Redesigning a nanobody against a bacterial virulence factor domain-containing protein

The target, a virulence factor domain-containing protein: MATYKILYWQEVPSQIRAEDGEDEITLPMPPKFMERIDQLATQRGLHGSDDYLAQWRWSDEEEREGSAQEVAEAVKAELESNCP

The starting nanobody, numbered sequentially along its chain: DVQLVESGGGLVQPGGSLRLSCAASGDSSKLARMGWYRQAPGKQRELVATITIFGIQAYADSVKGRFTISRDNAKNTVYLQMNSLRPEDTAVYYCNALLLHTGLDILQYWGQGTLVTVSS

This is the structural model for those sequences.
Amino acid sequence: MATYKILYWQEVPSQIRAEDGEDEITLPMPPKFMERIDQLATQRGLHGSDDYLAQWRWSDEEEREGSAQEVAEAVKAELESNCP
Amino acid sequence: DVQLVESGGGLVQPGGSLRLSCAASGDSSKLARMGWYRQAPGKQRELVATITIFGIQAYADSVKGRFTISRDNAKNTVYLQMNSLRPEDTAVYYCNALLLHTGLDILQYWGQGTLVTVSS
């Protein structure tokens, strides 16, 4: 049993953090997600450092069966499948 | 630890040009966003231009069409080409960098600044 949360910039995920009481795992999303964040920050006028930094947020923690590594990879794959 | 060192400031006549450089040294392998800010005496520091590791540029309205930001990722250096300079561009120009580690900390670094004076 592991808990996980996702780091977002506004609506775009950037990484998954999962822990299972023994390990804490952080997995980044593929680089295209950061490129999308950069595009949106520019389009939305949030490209100055204070405005950009203010948009980062963690999701609520959720539980899922598996090790921290297994859960982080499963969540990452799900998030990747939602992006065309 | 990252150090940012600006250079290229100086005195120039209105309508002139200058090119600023900001070299990053130290642990700078993933500087995701870099940019230039400026501060005139008695005023707040303001954004001038930003550039991301993917090459996406943004500019303050006051400098659009006159200033161009670029970066050389191999040298960890960002440049600001300033053309058609006006007295209102007189300020200390600061380099800024954001280092985005794999999800833990967003670290912000500032240079010590380089003075640009535009006067006849």

All structures and outcomes here are computed predictions, and none has been tested experimentally.

The first trial, R33G+G103N, was predicted to be harmful. In the starting nanobody, R33 of CDR1 formed a salt bridge with the target's D38, hydrogen bonded to its H47 backbone and lay against its Y52. The backbone of G103, in CDR3, hydrogen bonded to target Q15 and R17. Glycine could replace none of the arginine's side-chain contacts, and asparagine may have constrained the loop, but the variant could not be placed reliably and either change could have been responsible.

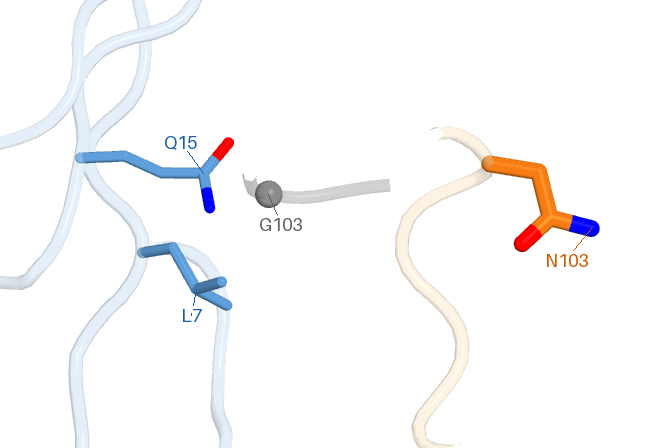
G103N laid onto the parent's pose near Q15 and L7, with the old side chain gray, the new one orange and target residues blue. Here and below, any dashes link polar atoms that lie close in one sampled model; the description keeps to bonds found in a majority of the models.

With F54I+I56H, computed binding went down. Both positions lie in CDR2 and faced a target helix, F54 resting on M34 and E35, and I56 on D38, Q39 and T42. Trading a broad ring for a branched chain, and the reverse next door, may have spoiled that fit, although no dependable pose emerged to show it.

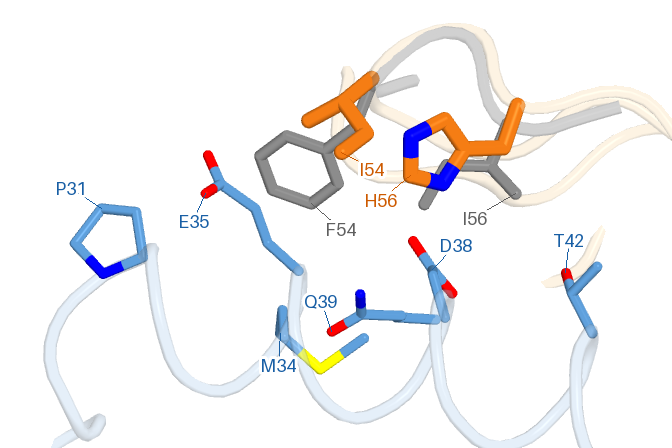
F54I+I56H beside target M34, E35, D38, Q39 and T42.

A58N on its own also lowered computed binding. The methyl group of this CDR2 alanine had sat against the target's H47. With asparagine the docking became uncertain, and the contacts did not reveal why.

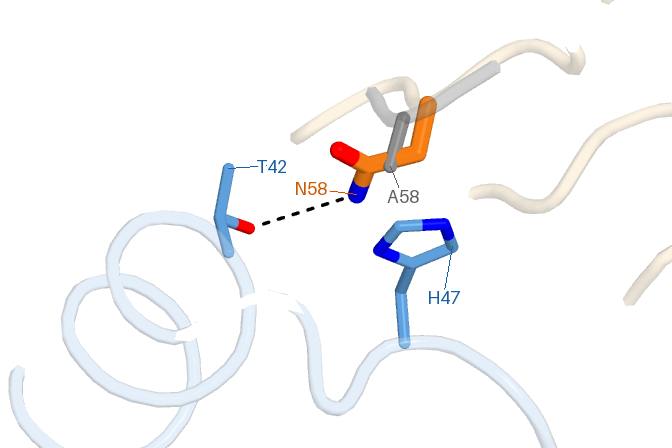
A58N near target H47 and T42.

Next came I56A+L100F, which was predicted to hurt. Alanine removed most of the side chain that had covered target D38, Q39 and T42, while phenylalanine added bulk in CDR3, where L100 had only grazed target M34, Y52 and W56. Lost packing and crowding were both plausible, but the complex was too poorly defined to tell.

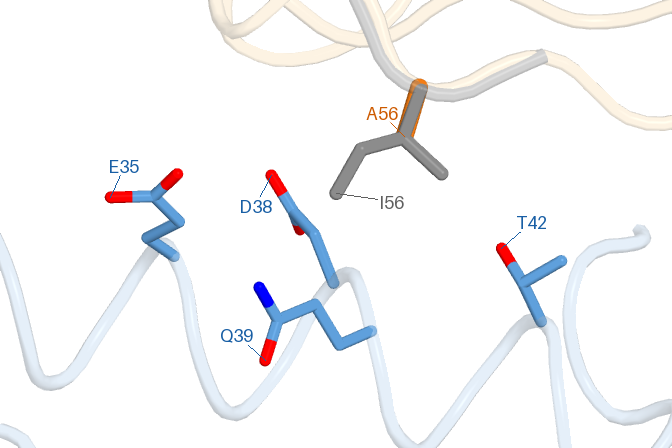
I56A laid onto the parent's pose, with target E35, D38, Q39 and T42.

Computed binding fell for T52V+I106L. The binder's T52, in CDR2, had both touched and hydrogen bonded to target D38, and valine offers a similar shape without the hydroxyl. In CDR3, I106 had nestled against target L53 and W56, and leucine moves its branch point. Conservative as both changes were, together they left no trustworthy pose.

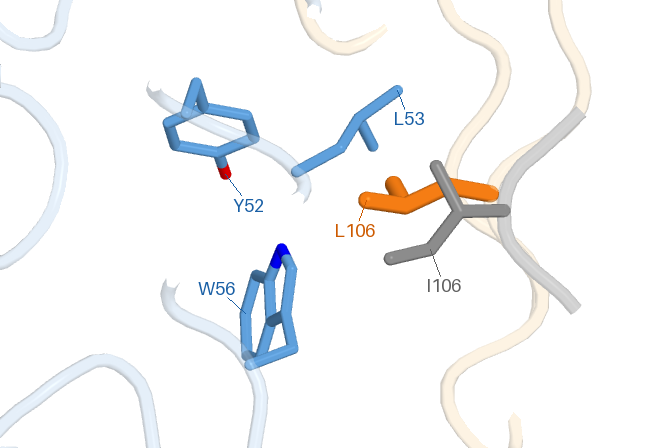
I106L laid onto the parent's pose, next to target Y52, L53 and W56.

The single change I56S was predicted to be harmful. The isoleucine's packing on target D38, Q39 and T42 gave way to an unsettled complex. Serine was probably too short either to cover that surface or to reach a hydrogen-bonding partner on it.

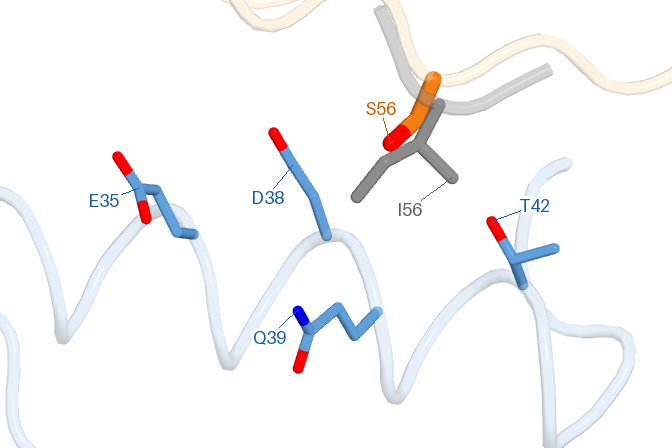
I56S facing target E35, D38, Q39 and T42.

T52R+I106N sent computed binding down as well. Arginine might in principle have paired with target D38, but it is far longer than the threonine that had bonded there, and asparagine put a polar amide where I106 had met the hydrophobic L53 and W56 of the target. No convincing arrangement was found, and the two effects could not be separated.

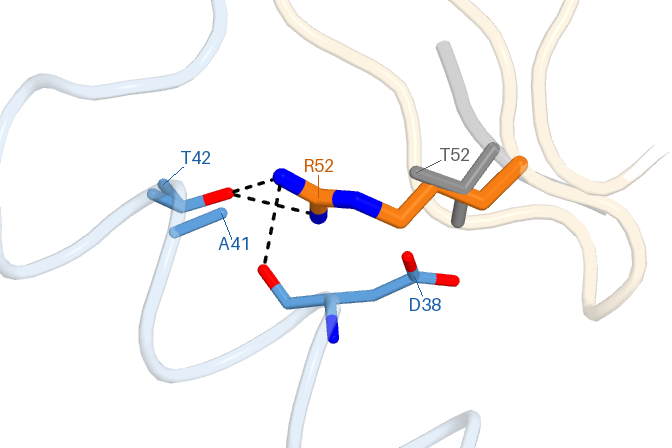
T52R near target D38, A41 and T42.

In the eighth trial, A32L+T52L, computed binding went up. A32 in CDR1 had made no consistent contact, whereas leucine reached the target's M34 and W56, natural partners for a hydrocarbon side chain. L52 gave up the hydrogen bond to target D38 and instead leaned on D38 and H47.

The nanobody also shifted on the target. Its R33 lost the salt bridge with D38 and gained a hydrogen bond to the S49 backbone. In its framework, Y37 switched its hydrogen bonding from target S49 to D50, and L47 met target G48. The added nonpolar packing seemingly outweighed the polar contacts surrendered, though neither leucine could be credited alone. This variant became the parent sequence.

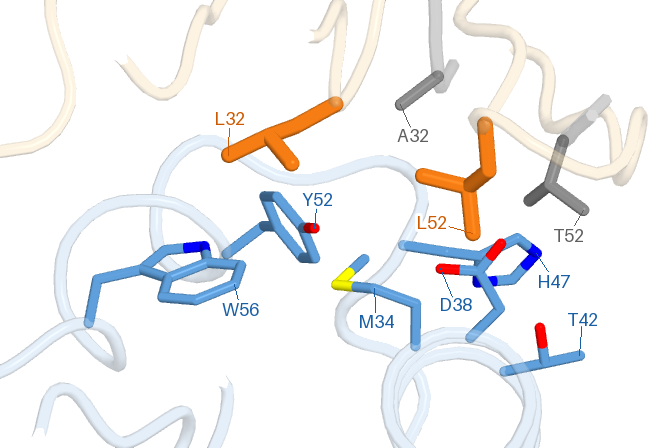
A32L+T52L among target M34, D38, H47, Y52 and W56.

I53L+T102Y was predicted to be helpful. In CDR2, I53 had only brushed target M34 and D38, while leucine settled onto M34. In CDR3, tyrosine kept the threonine's contact with target T26 and added a hydrogen bond to the backbone of that strand residue. Either gain could have offset the loss of the contact between binder L47 and target G48. Both changes were carried forward.

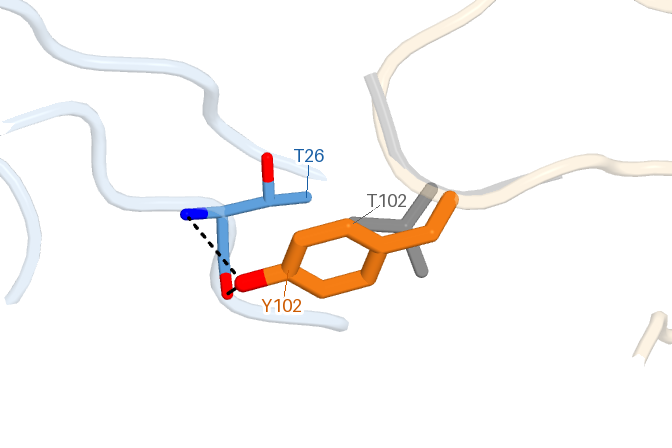
T102Y beside target T26.

R33N+Y102Q brought computed binding down. N33 still touched the target's Y52 but lacked the arginine's hydrogen bonds to the H47 and S49 backbones, and Q102 had no lasting contact where tyrosine had held target T26. Elsewhere, binder Y37 returned from D50 to S49 and I56 picked up Q39, but L32 came off W56 and L47 off S49. Smaller amides apparently gave up contacts at both sites with too little in return.

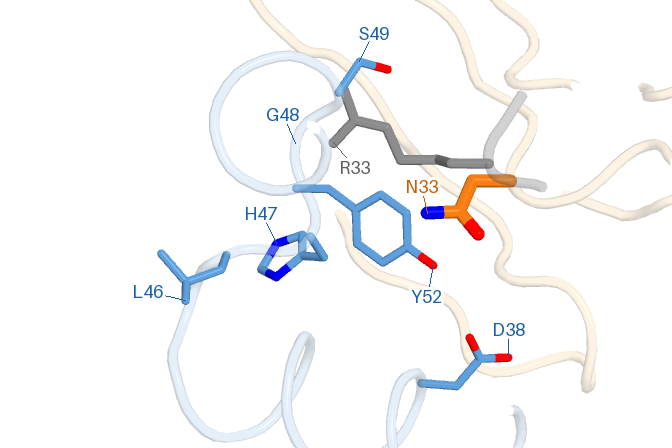
R33N with target D38, H47, S49 and Y52.

For L52E+L104Y, computed binding dropped steeply and the pose became unreliable. The binder's L52 had by now been lying against target D38, H47 and Y52, so glutamate would have put a negative charge beside an aspartate. That repulsion was a likely cause, though tyrosine also added bulk in CDR3, where L104 had just skimmed target L7, Q15 and W58.

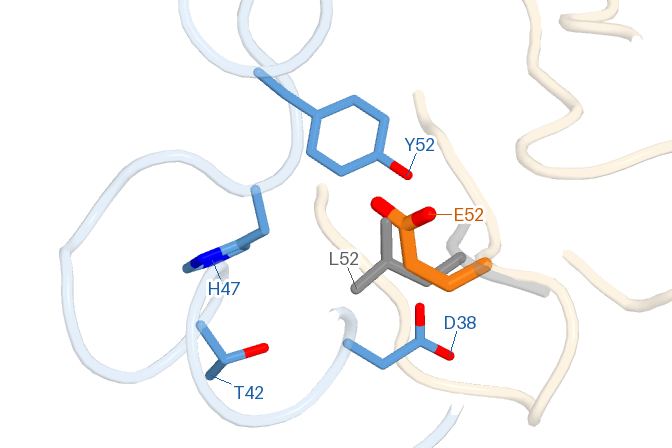
L52E near target D38, T42, H47 and Y52.

L32F+L52I was predicted to be very harmful. The leucines had fitted against target M34 and W56 from position 32, and against target D38, H47 and Y52 from position 52, and their replacements yielded no credible pose. Both new residues were hydrophobic too, which suggested that shape mattered at one or both sites: the ring may have been too large, or the isoleucine branched too near the backbone.

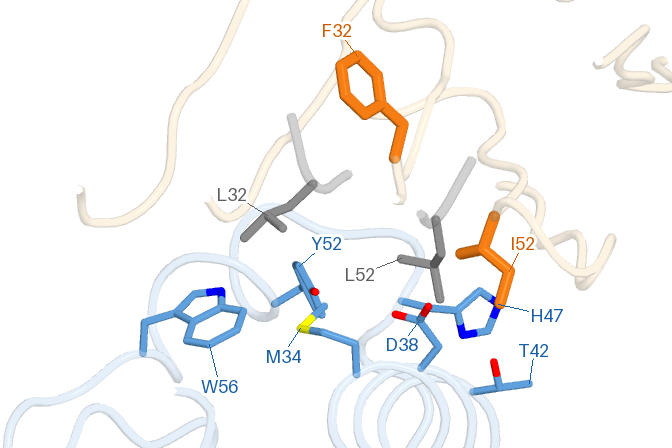
L32F+L52I among target M34, D38, H47, Y52 and W56.

A large fall in computed binding followed F54Q+G103N. Q54 kept the backbone hydrogen bond to target D38 and lay along E35 and D38, but lost the ring's contact with M34. G103 had been only lightly touching the target's strands, and N103 merely grazed R17. Nearby, binder L104 gained packing on R17 and W58, while Y102 lost its packing on T26 and D105 its hydrogen bond to W58. Uncovering M34 and rearranging CDR3 may each have contributed.

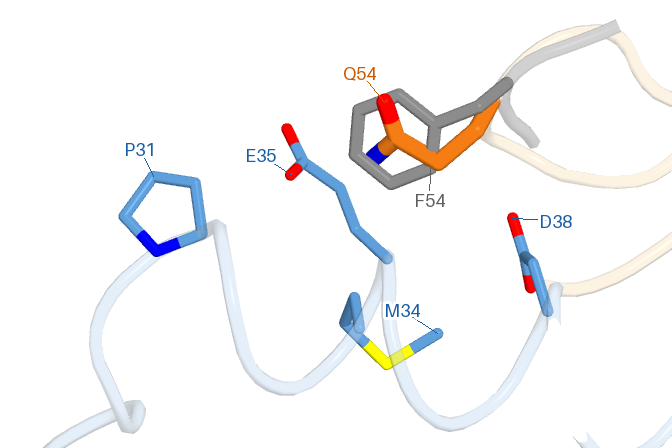
F54Q facing target P31, M34, E35 and D38.

L32I+L98Y was predicted to be harmless, with no clear gain. I32 kept target M34 and W56 and added Y52, and in CDR3 Y98 lay on the target's Y52 and L53 just as leucine had. These sites seemed to accept other side chains so long as the nonpolar cover remained. The parent sequence was retained.

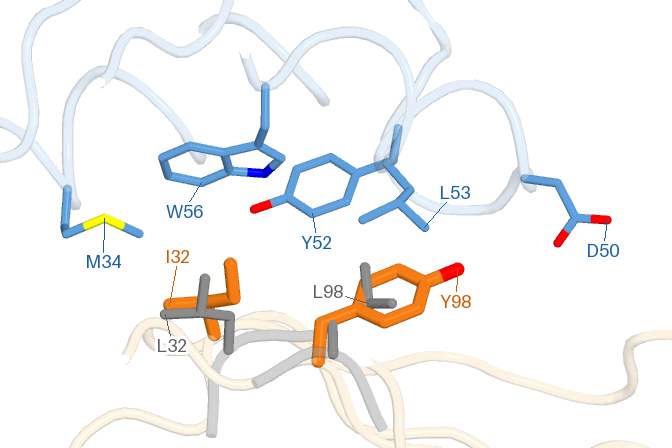
L32I+L98Y with target M34, Y52, L53 and W56.

Computed binding rose with I56N alone. Isoleucine had rested on target D38 and T42, whereas asparagine let go of D38 and both touched and hydrogen bonded to T42. The binder's Q57 gained a backbone hydrogen bond to target H47, and its L47 regained G48, although Y102 stopped packing on T26. The amide probably had a reach toward the threonine that serine lacked, but serine had been tried before the pose shifted, so the comparison was imperfect. N56 joined the parent sequence.

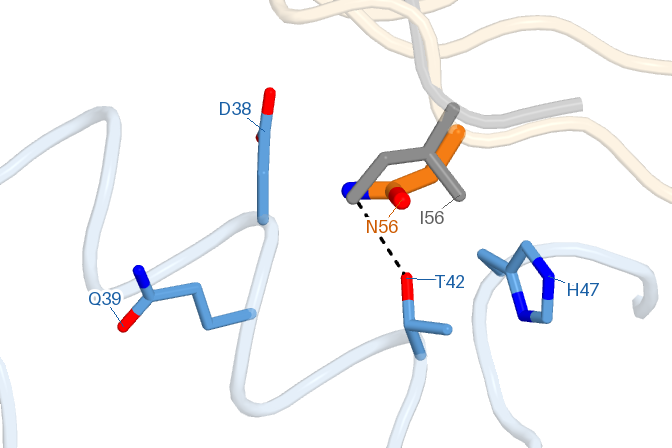
I56N beside target D38, Q39, T42 and H47.

The combination R33L+A58N+G103R+L104G was predicted to help. L33 exchanged the arginine's hydrogen bonds to the target backbone for packing on S49, while staying on target Y52. N58 touched target H47 as alanine had. R103 replaced the glycine's backbone hydrogen bond to target Q15 with a salt bridge to E24, at the price of approaching the positively charged R17. G104 lost the leucine's backbone hydrogen bond to target W58 and made only glancing contact.

Around them, binder L32 reached target Y52 and Y37 moved from D50 back to hydrogen bonds with S49, while L47 left G48 and L52 left H47. The new salt bridge and nonpolar cover were plausible sources of the gain, but no change was isolated. A58N, predicted to be harmful in the starting design, was evidently at least tolerated in this setting. All four changes were kept.

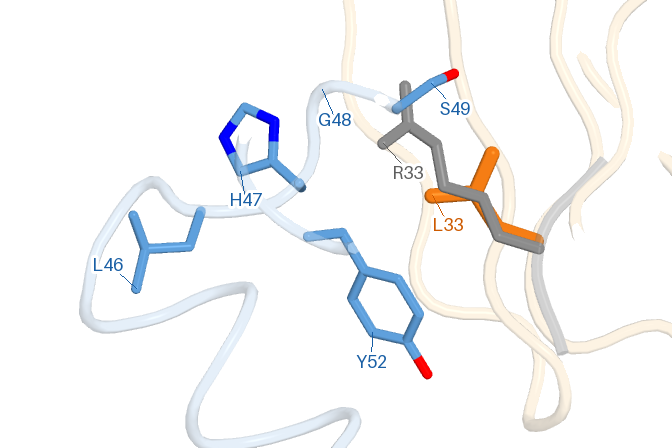
R33L near target H47, G48, S49 and Y52.

F54Y+Q108M left computed binding essentially unchanged. Y54 preserved the contacts with target M34 and E35 and the backbone hydrogen bond to D38, though it no longer packed on D38. In CDR3, M108 rested on target S49, which glutamine had scarcely reached. With the ring conserved and little else altered, the parent sequence stayed as it was.

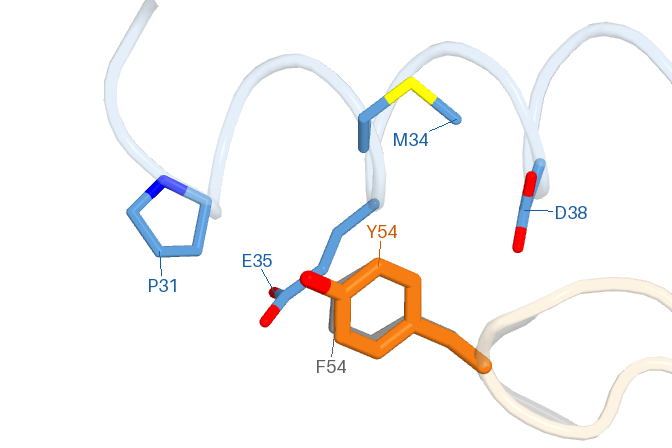
F54Y with target P31, M34, E35 and D38.

The best design was the one from the sixteenth trial, carrying A32L+R33L+T52L+I53L+I56N+A58N+T102Y+G103R+L104G. Its predicted binding was far better than at the start, and its interface was modelled with confidence.

Its sequence: DVQLVESGGGLVQPGGSLRLSCAASGDSSKLLLMGWYRQAPGKQRELVATILLFGNQNYADSVKGRFTISRDNAKNTVYLQMNSLRPEDTAVYYCNALLLHYRGDILQYWGQGTLVTVSS

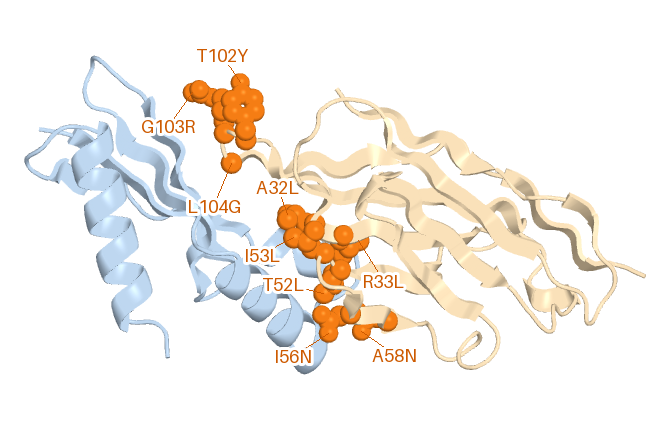
The whole final complex, with the target pale blue, the nanobody pale orange and side chains that differ from the start as orange spheres.

The predictions favor a binder that covers the target's M34, Y52, L53 and W56 with nonpolar side chains: leucine or isoleucine at binder position 32, leucine at 33 and 53, leucine or tyrosine at 98, isoleucine at 106 and an aromatic ring at 54. Target D38 was best met by leucine at 52 and hydrogen bonds from the binder's backbone at 53 and 54, with no salt bridge needed. Around this core, binder Y37 and N96 hydrogen bonded to target S49, T50 bonded to the H47 backbone, and R103 paired with E24. Asparagine at 56 and tyrosine at 102 came with predicted gains, though their hydrogen bonds were not evident in the final model.

The predictions argue against charged or beta-branched replacements for the binder's L52, a ring at 32, loss of the ring at 54, very short side chains at 56, and glycine or asparagine at 33. Most of these were tried only alongside another change, so they are cautions rather than firm rules.